Mutations in a minibinder against Gigaspora thioredoxin

Target, thioredoxin from Gigaspora: MSYEIRNIVDFDQQLEDAGDQLVVVNFFTNWSVPCMLMSCKFEELSNQFINVKFLRVNVDTQIEISVAQEIRALPTFRLFMNKQRLDDDLGANLAGLIDSLKKHDLSKPKMTTCQIF

Starting binder: SSLDTEGFTKKELEELFPMAQKNHKKAVKRMKKMKSKKKKKLMKMLGKRGKADLKELVEIIEALP

Modelled complex:
């Protein structure tokens, strides 16, 4: 299950608490069709990559986070480790998101051969 | 600009459409009432594809059996 960020202090705290755990953040809105389509897929991935922290930020309610993070497109998926941004952002690209999760989440050595993806 | 609807049934997309349309109309109204020009410009940029995405979704639904 993903966790919806409540404010900018909460966002910073969630990244701090994760430490060296891989974090993926979904920057979304409830009015963007690509965001709505990807939302179900993001939640499904949160049940498959159980050692990854899945966060979501509603950019309508968290505009200050969106400005501070320089979000320029929706959806945006951004990976963090040790509060540092990993790789380039991903858009509405499920295969790319799965590949990035597999690349950085070394706790699942058989994920590349998962028969559901 | 192309939507990825893989894994969704026609019925699921038909249920999603009115929700997306309603939420988009609400977001446009909120954006018009925003006082901060910086935040308004950001939300306008992020929402640029909204109407086009709704139109594309209708076309996808209509093409499904």
């Amino acid at each position: 299950m993903s966790y919806e960020i409540r404010n900018i202090v909460d966002f910073d705290q969630q990244l701090e608490d994760a430490g060296d755990q891989l974090v993926v953040v979904n920057f979304f809105t409830n009015w963007s069709v690509p965001c709505m389509l990807m939302s179900c897929k993001f939640e499904e991935l949160s049940n498959q990559f159980i050692n990854v922290k899945f966060l979501r930020v509603n950019v309508d309610t968290q505009i200050e986070i969106s400005v501070a993070q320089e979000i320029r497109a929706l959806p945006t998926f951004r990976l963090f480790m040790n509060k540092q941004r990993l790789d380039d952002d991903l858009g509405a690209n499920l295969a790319g998101l799965i590949d990035s999760l597999k690349k950085h989440d070394l706790s699942k050595p058989k994920m590349t051969t998962c028969q559901i993806f | 600009s192309s939507l990825d609807t893989e894994g969704f049934t026609k019925k699921e997309l038909e249920e999603l459409f009115p929700m997306a349309q309603k939420n988009h109309k609400k977001a446009v109204k909120r954006m018009k009432k925003m006082k901060s020009k910086k935040k308004k410009k950001l939300m306008k940029m992020l929402g640029k594809r909204g109407k086009a995405d709704l139109k594309e979704l209708v076309e996808i639904i209509e093409a499904l059996p």

All structures and changes in binding described here were predicted by computation, and none was measured.

Variant 1. L16->T/L42->V shortened two binder leucines: L16, in helix 1, lay against target M36, and L42, in helix 2, against target S66 and V67. The pair was predicted to diminish binding sharply. No reliable binding mode emerged. Shorter, beta-branched side chains may have lacked the reach of leucine, though either mutation could have been responsible.

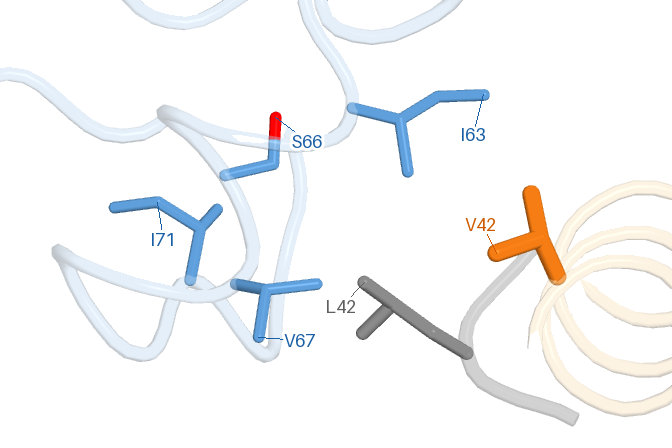
L42->V beside target I63, S66, V67 and I71, with the old side chain gray, the new one orange and target residues blue. Dashes in these pictures mark polar contacts in a single prediction; the text goes by what most predictions agree on, which may be fewer bonds.

Variant 2. K39->E/L57->F altered helix 2, where K39 rested on target I63 and L57 on target V33. Predicted binding was far weaker than for the starting design, still the running best, and the binder's placement became uncertain. Glutamate may have been repelled by nearby target E64, or phenylalanine may have been too bulky.

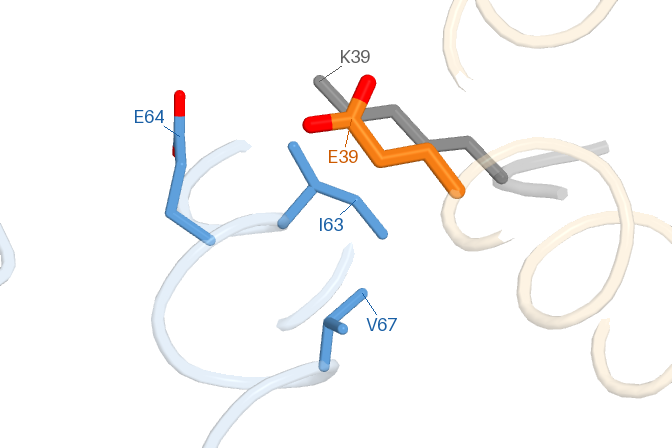
K39->E with target I63, E64 and V67.

Variant 3. In R30->L/L57->V, the helix 1 arginine that formed a salt bridge with target D60 was replaced, along with the leucine on target V33. This variant was predicted to bind much more weakly. It had no dependable docked structure, but leucine cannot pair with a carboxylate, and valine may have fitted V33 less well.

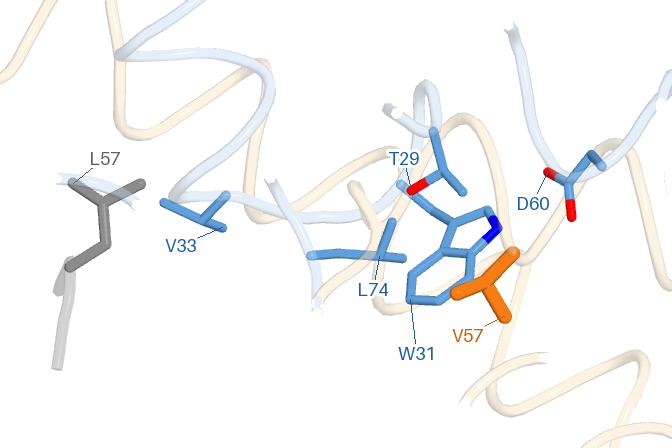
L57->V, laid onto the earlier design's pose, with target T29, W31, V33, D60 and L74.

Variant 4. L16->F/R30->Y put aromatic rings in place of the helix 1 residues that met target M36 and D60. A large loss of binding was predicted, and the complex could not be modelled with confidence. Tyrosine lacks the charge for a salt bridge, while phenylalanine may have crowded M36.

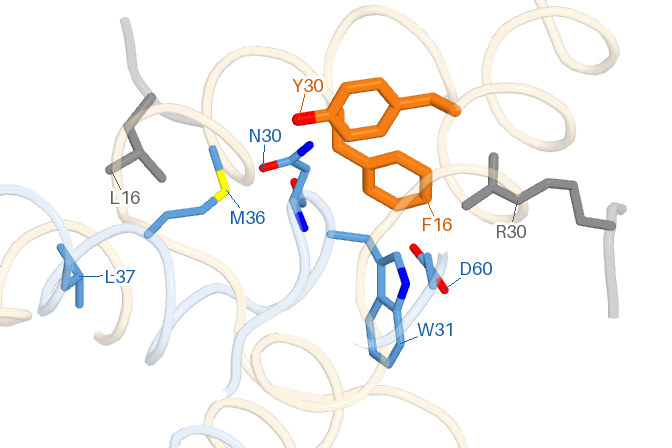
L16->F/R30->Y, laid onto the earlier design's pose, with target N30, W31, M36, L37 and D60.

Variant 5. D53->E lengthened a helix 2 acid that sat against target V33 and P34. It was predicted to diminish binding. E53 kept both partners, but other contacts shifted: binder L16 reached target V33, binder M34 met target I63, binder R49 hydrogen-bonded to the target R72 backbone, and binder L46 left target I71. The extra methylene perhaps nudged the binder into a poorer fit.

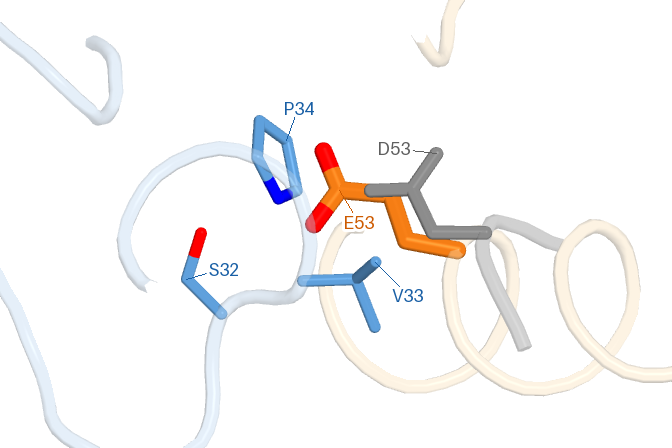
D53->E with target S32, V33 and P34.

Variant 6. L42->I exchanged the leucine on target S66 and V67 for its isomer. Predicted binding hardly changed, and the starting design remained the running best. I42 only grazed V67, while binder K39 gained a salt bridge to target E64 that may have offset the looser packing.

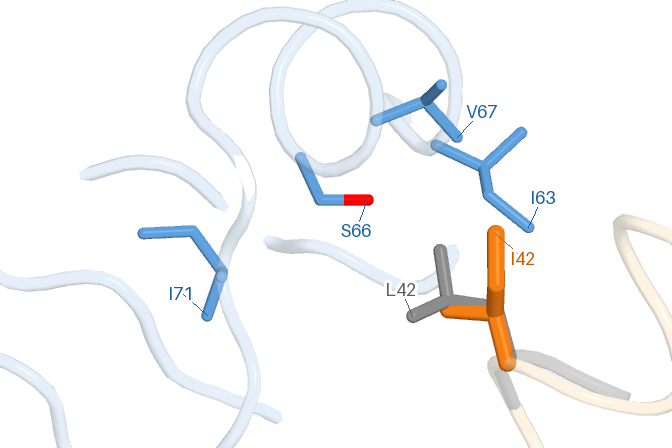
L42->I with target I63, S66, V67 and I71.

Variant 7. D53->I placed a hydrophobic side chain where aspartate had touched target V33 and P34. The mutation was predicted to diminish binding greatly, leaving no trustworthy arrangement of the two chains. Since glutamate had also fallen short, the site seemed to prefer aspartate's compact, polar form despite its nonpolar neighbours.

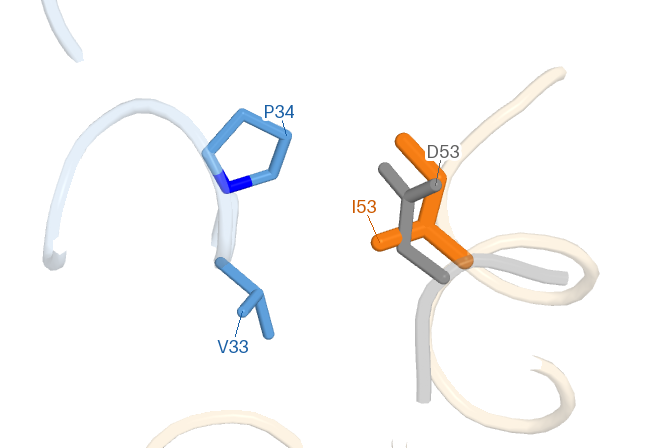
D53->I with target V33 and P34.

Variant 8. H24->M/L46->V changed a helix 1 histidine on target W31 and a helix 2 leucine nestled against the target loop of I71, R72, A73 and L74. The variant was predicted to bind far more weakly. M24 still met W31, but V46 held only L74 of that loop and touched W31 as well; binder L42 also lost target V67. Poorer coverage of the loop was a plausible cause, though M24 may have contributed.

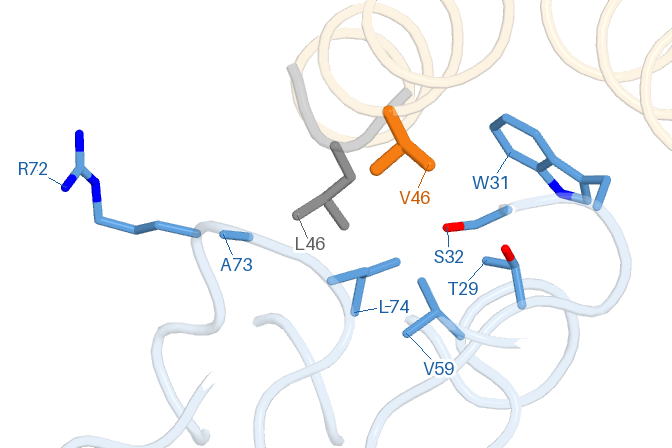
L46->V with target T29, W31, S32, V59, R72, A73 and L74.

Variant 9. L16->S/L46->M replaced the leucines facing target M36 and the target's I71 to L74 loop. Modelled binding fell steeply, and no convincing complex was found. Serine offers little nonpolar surface, and methionine, although hydrophobic, may not have reproduced leucine's branched shape.

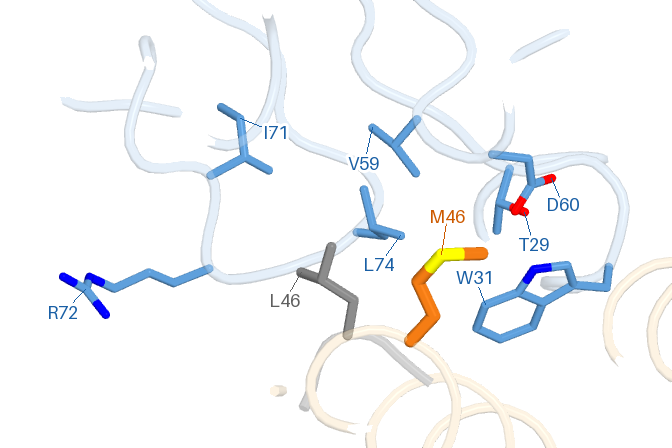
L46->M with target T29, W31, V59, D60, I71, R72 and L74.

Variant 10. M34->L/L46->A combined a change at a binder loop residue that brushed target I63 with truncation of the leucine on target I71 to L74. Together they were predicted to diminish binding severely. The docking was unresolved, but alanine would be expected to leave a gap against the target loop.

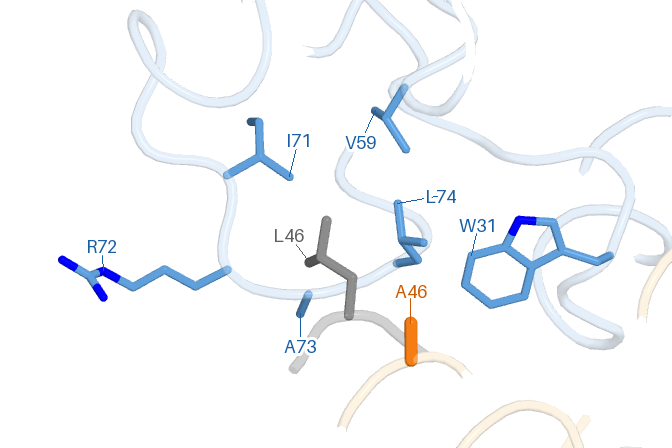
L46->A, laid onto the earlier design's pose, with target W31, V59, I71, R72, A73 and L74.

Variant 11. E14->Q/R49->Q neutralized one residue in each binder helix, neither in lasting contact with the target. The pair was predicted to boost binding and became the running best. Q14 stayed off the interface, while Q49 lightly touched target R72, A73 and L74. Binder L16 gained target V33 and binder K39 paired with target E64, although binder L46 lost target I71 and R72. Removing a positive charge near R72 may have eased repulsion, but neither mutation was tested alone.

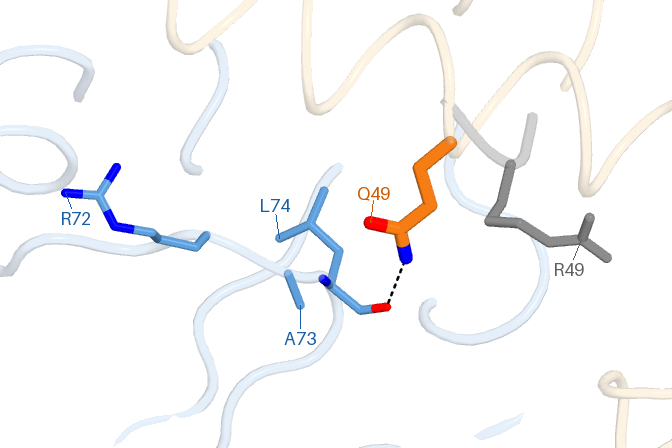
R49->Q with target R72, A73 and L74.

Variant 12. F8->L/R30->N altered a binder loop phenylalanine lying on target L37 and the arginine paired with target D60. Much weaker binding was predicted than for the running best. L8 scarcely reached L37, N30 made no persistent contact, and binder L16 slipped off target V33. As with leucine and tyrosine at position 30, the missing salt bridge probably mattered, here alongside thinner packing at position 8.

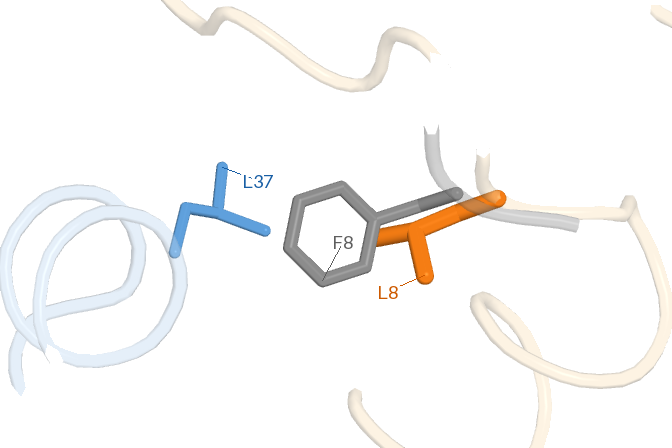
F8->L with target L37.

Variant 13. I60->V trimmed a helix 2 residue that had no regular partner on the target. This variant was predicted to bind more tightly and took over as the running best. V60 also stayed clear of the target, so the contacts did not explain the gain.

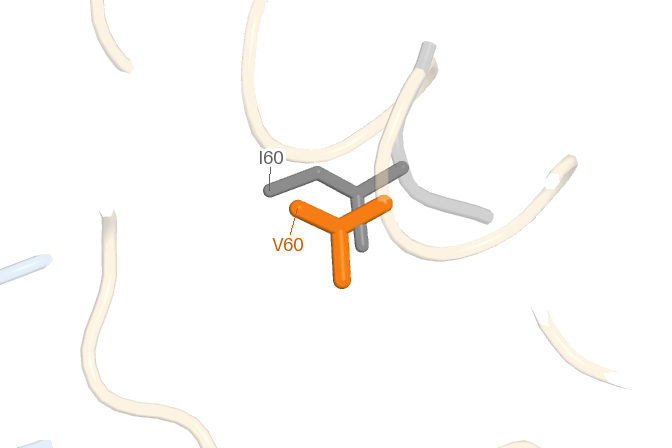
I60->V, with no target residue close enough to be drawn.

Variant 14. M45->I/L46->D changed neighbours in helix 2, with M45 lying along target R72 and L46 now against target A73 and L74. The predicted result was a large drop in binding. I45 lost R72, and D46 left the loop for target W31. Binder F8 gained target C40 and K41, but binder L16 and H24 lost target V33 and W31, respectively, and a salt bridge from binder D4 to target K41 broke. A carboxylate probably suited this nonpolar site poorly, though I45 may have shared the cost.

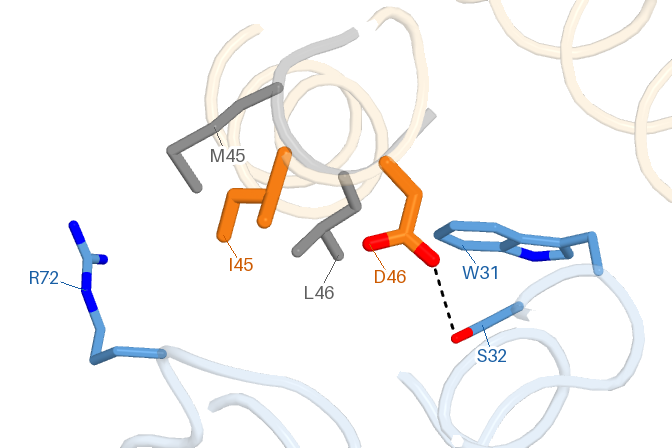
M45->I/L46->D, with the old binder laid onto the new pose, beside target W31, S32 and R72.

Variant 15. M34->I/G47->L replaced the binder loop methionine, by then resting on target I63, and a helix 2 glycine that only skimmed target W31. These mutations were predicted to boost binding, and both entered the running best. I34 made only faint contact with I63, whereas L47 settled against W31. Leucine could both cover the indole ring and steady the helix better than glycine, although its effect was not isolated.

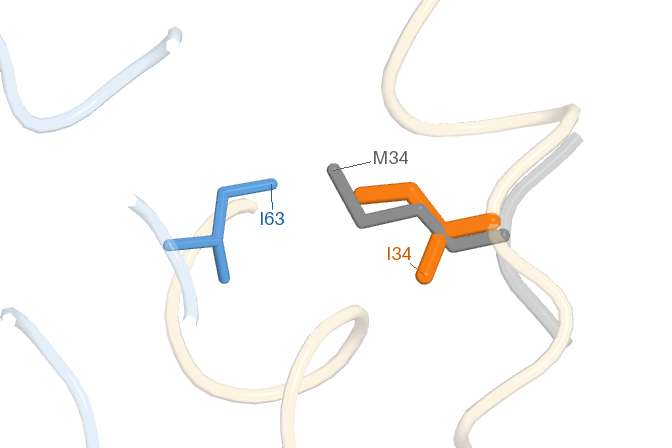
M34->I with target I63.

Variant 16. L3->W/M43->L enlarged a binder loop residue on target V33, P34 and L37 and shortened a helix 2 residue spanning target V59, D60 and I63. Binding was predicted to stay about the same, so neither was kept. W3 retained the same partners and L43 only I63; binder L16 gained target L37, while the salt bridge from binder D4 to target K41 disappeared. Gains and losses may have cancelled.

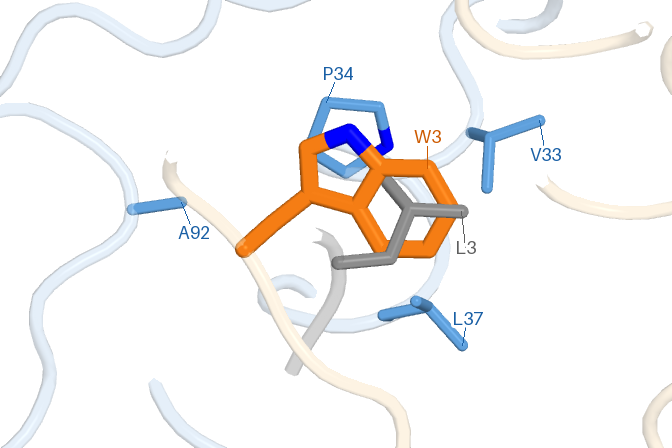
L3->W with target V33, P34, L37 and A92.

Variant 17. M45->L changed the helix 2 residue alongside target R72. It left predicted binding essentially unaltered and was not carried forward. L45 kept the contact, suggesting that leucine could lie along the arginine as well as methionine did.

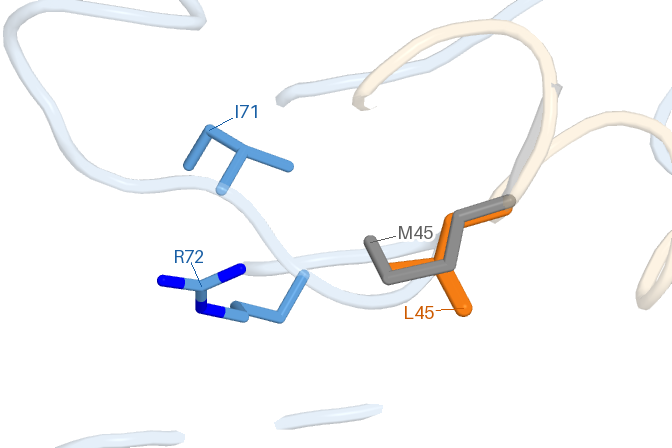
M45->L with target I71 and R72.

The overall best was variant 15, carrying E14->Q/M34->I/G47->L/R49->Q/I60->V. It had a confidently modelled interface and was predicted to bind far more tightly than the starting design.

Final binder: SSLDTEGFTKKELQELFPMAQKNHKKAVKRMKKIKSKKKKKLMKMLLKQGKADLKELVEVIEALP

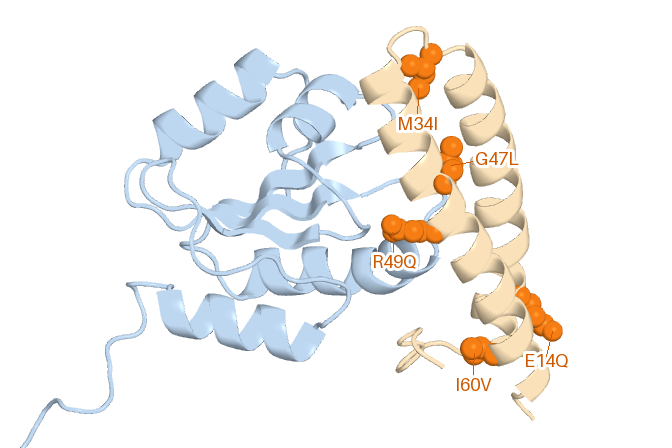
The whole final complex, with the target pale blue, the binder pale orange and side chains that differ from the start as orange spheres.

The predictions favored broad, mostly nonpolar coverage of the target from W31 to L37. Binder H24, A27 and L47 met target W31; binder L3, L16, L54 and L57 surrounded target V33; binder L16, M19 and A20 covered target M36; and binder L3 and F8 lay on target L37. Helix 2 extended the interface, with M43 on target V59, D60 and I63, L42 on target S66 and V67, and M45 and L46 on the target's R72 to L74 loop.

Among polar residues, the predictions favored arginine at binder position 30, opposite target D60, and aspartate at 53, beside target V33 and P34. Binder D4 formed a salt bridge with target K41, while binder N23 and Q49 hydrogen-bonded to the backbone of target N30 and R72, respectively.

The clearest change to avoid was a longer or hydrophobic residue at binder position 53. Every variant that replaced binder L16, R30, L46 or L57 was also predicted to bind far more weakly, although each carried a second mutation. Isoleucine at 42, leucine at 45 and the L3->W/M43->L pair were tolerated without predicted benefit. The modelled gains came from keeping the main contacts and changing positions at the margins of the interface or outside it.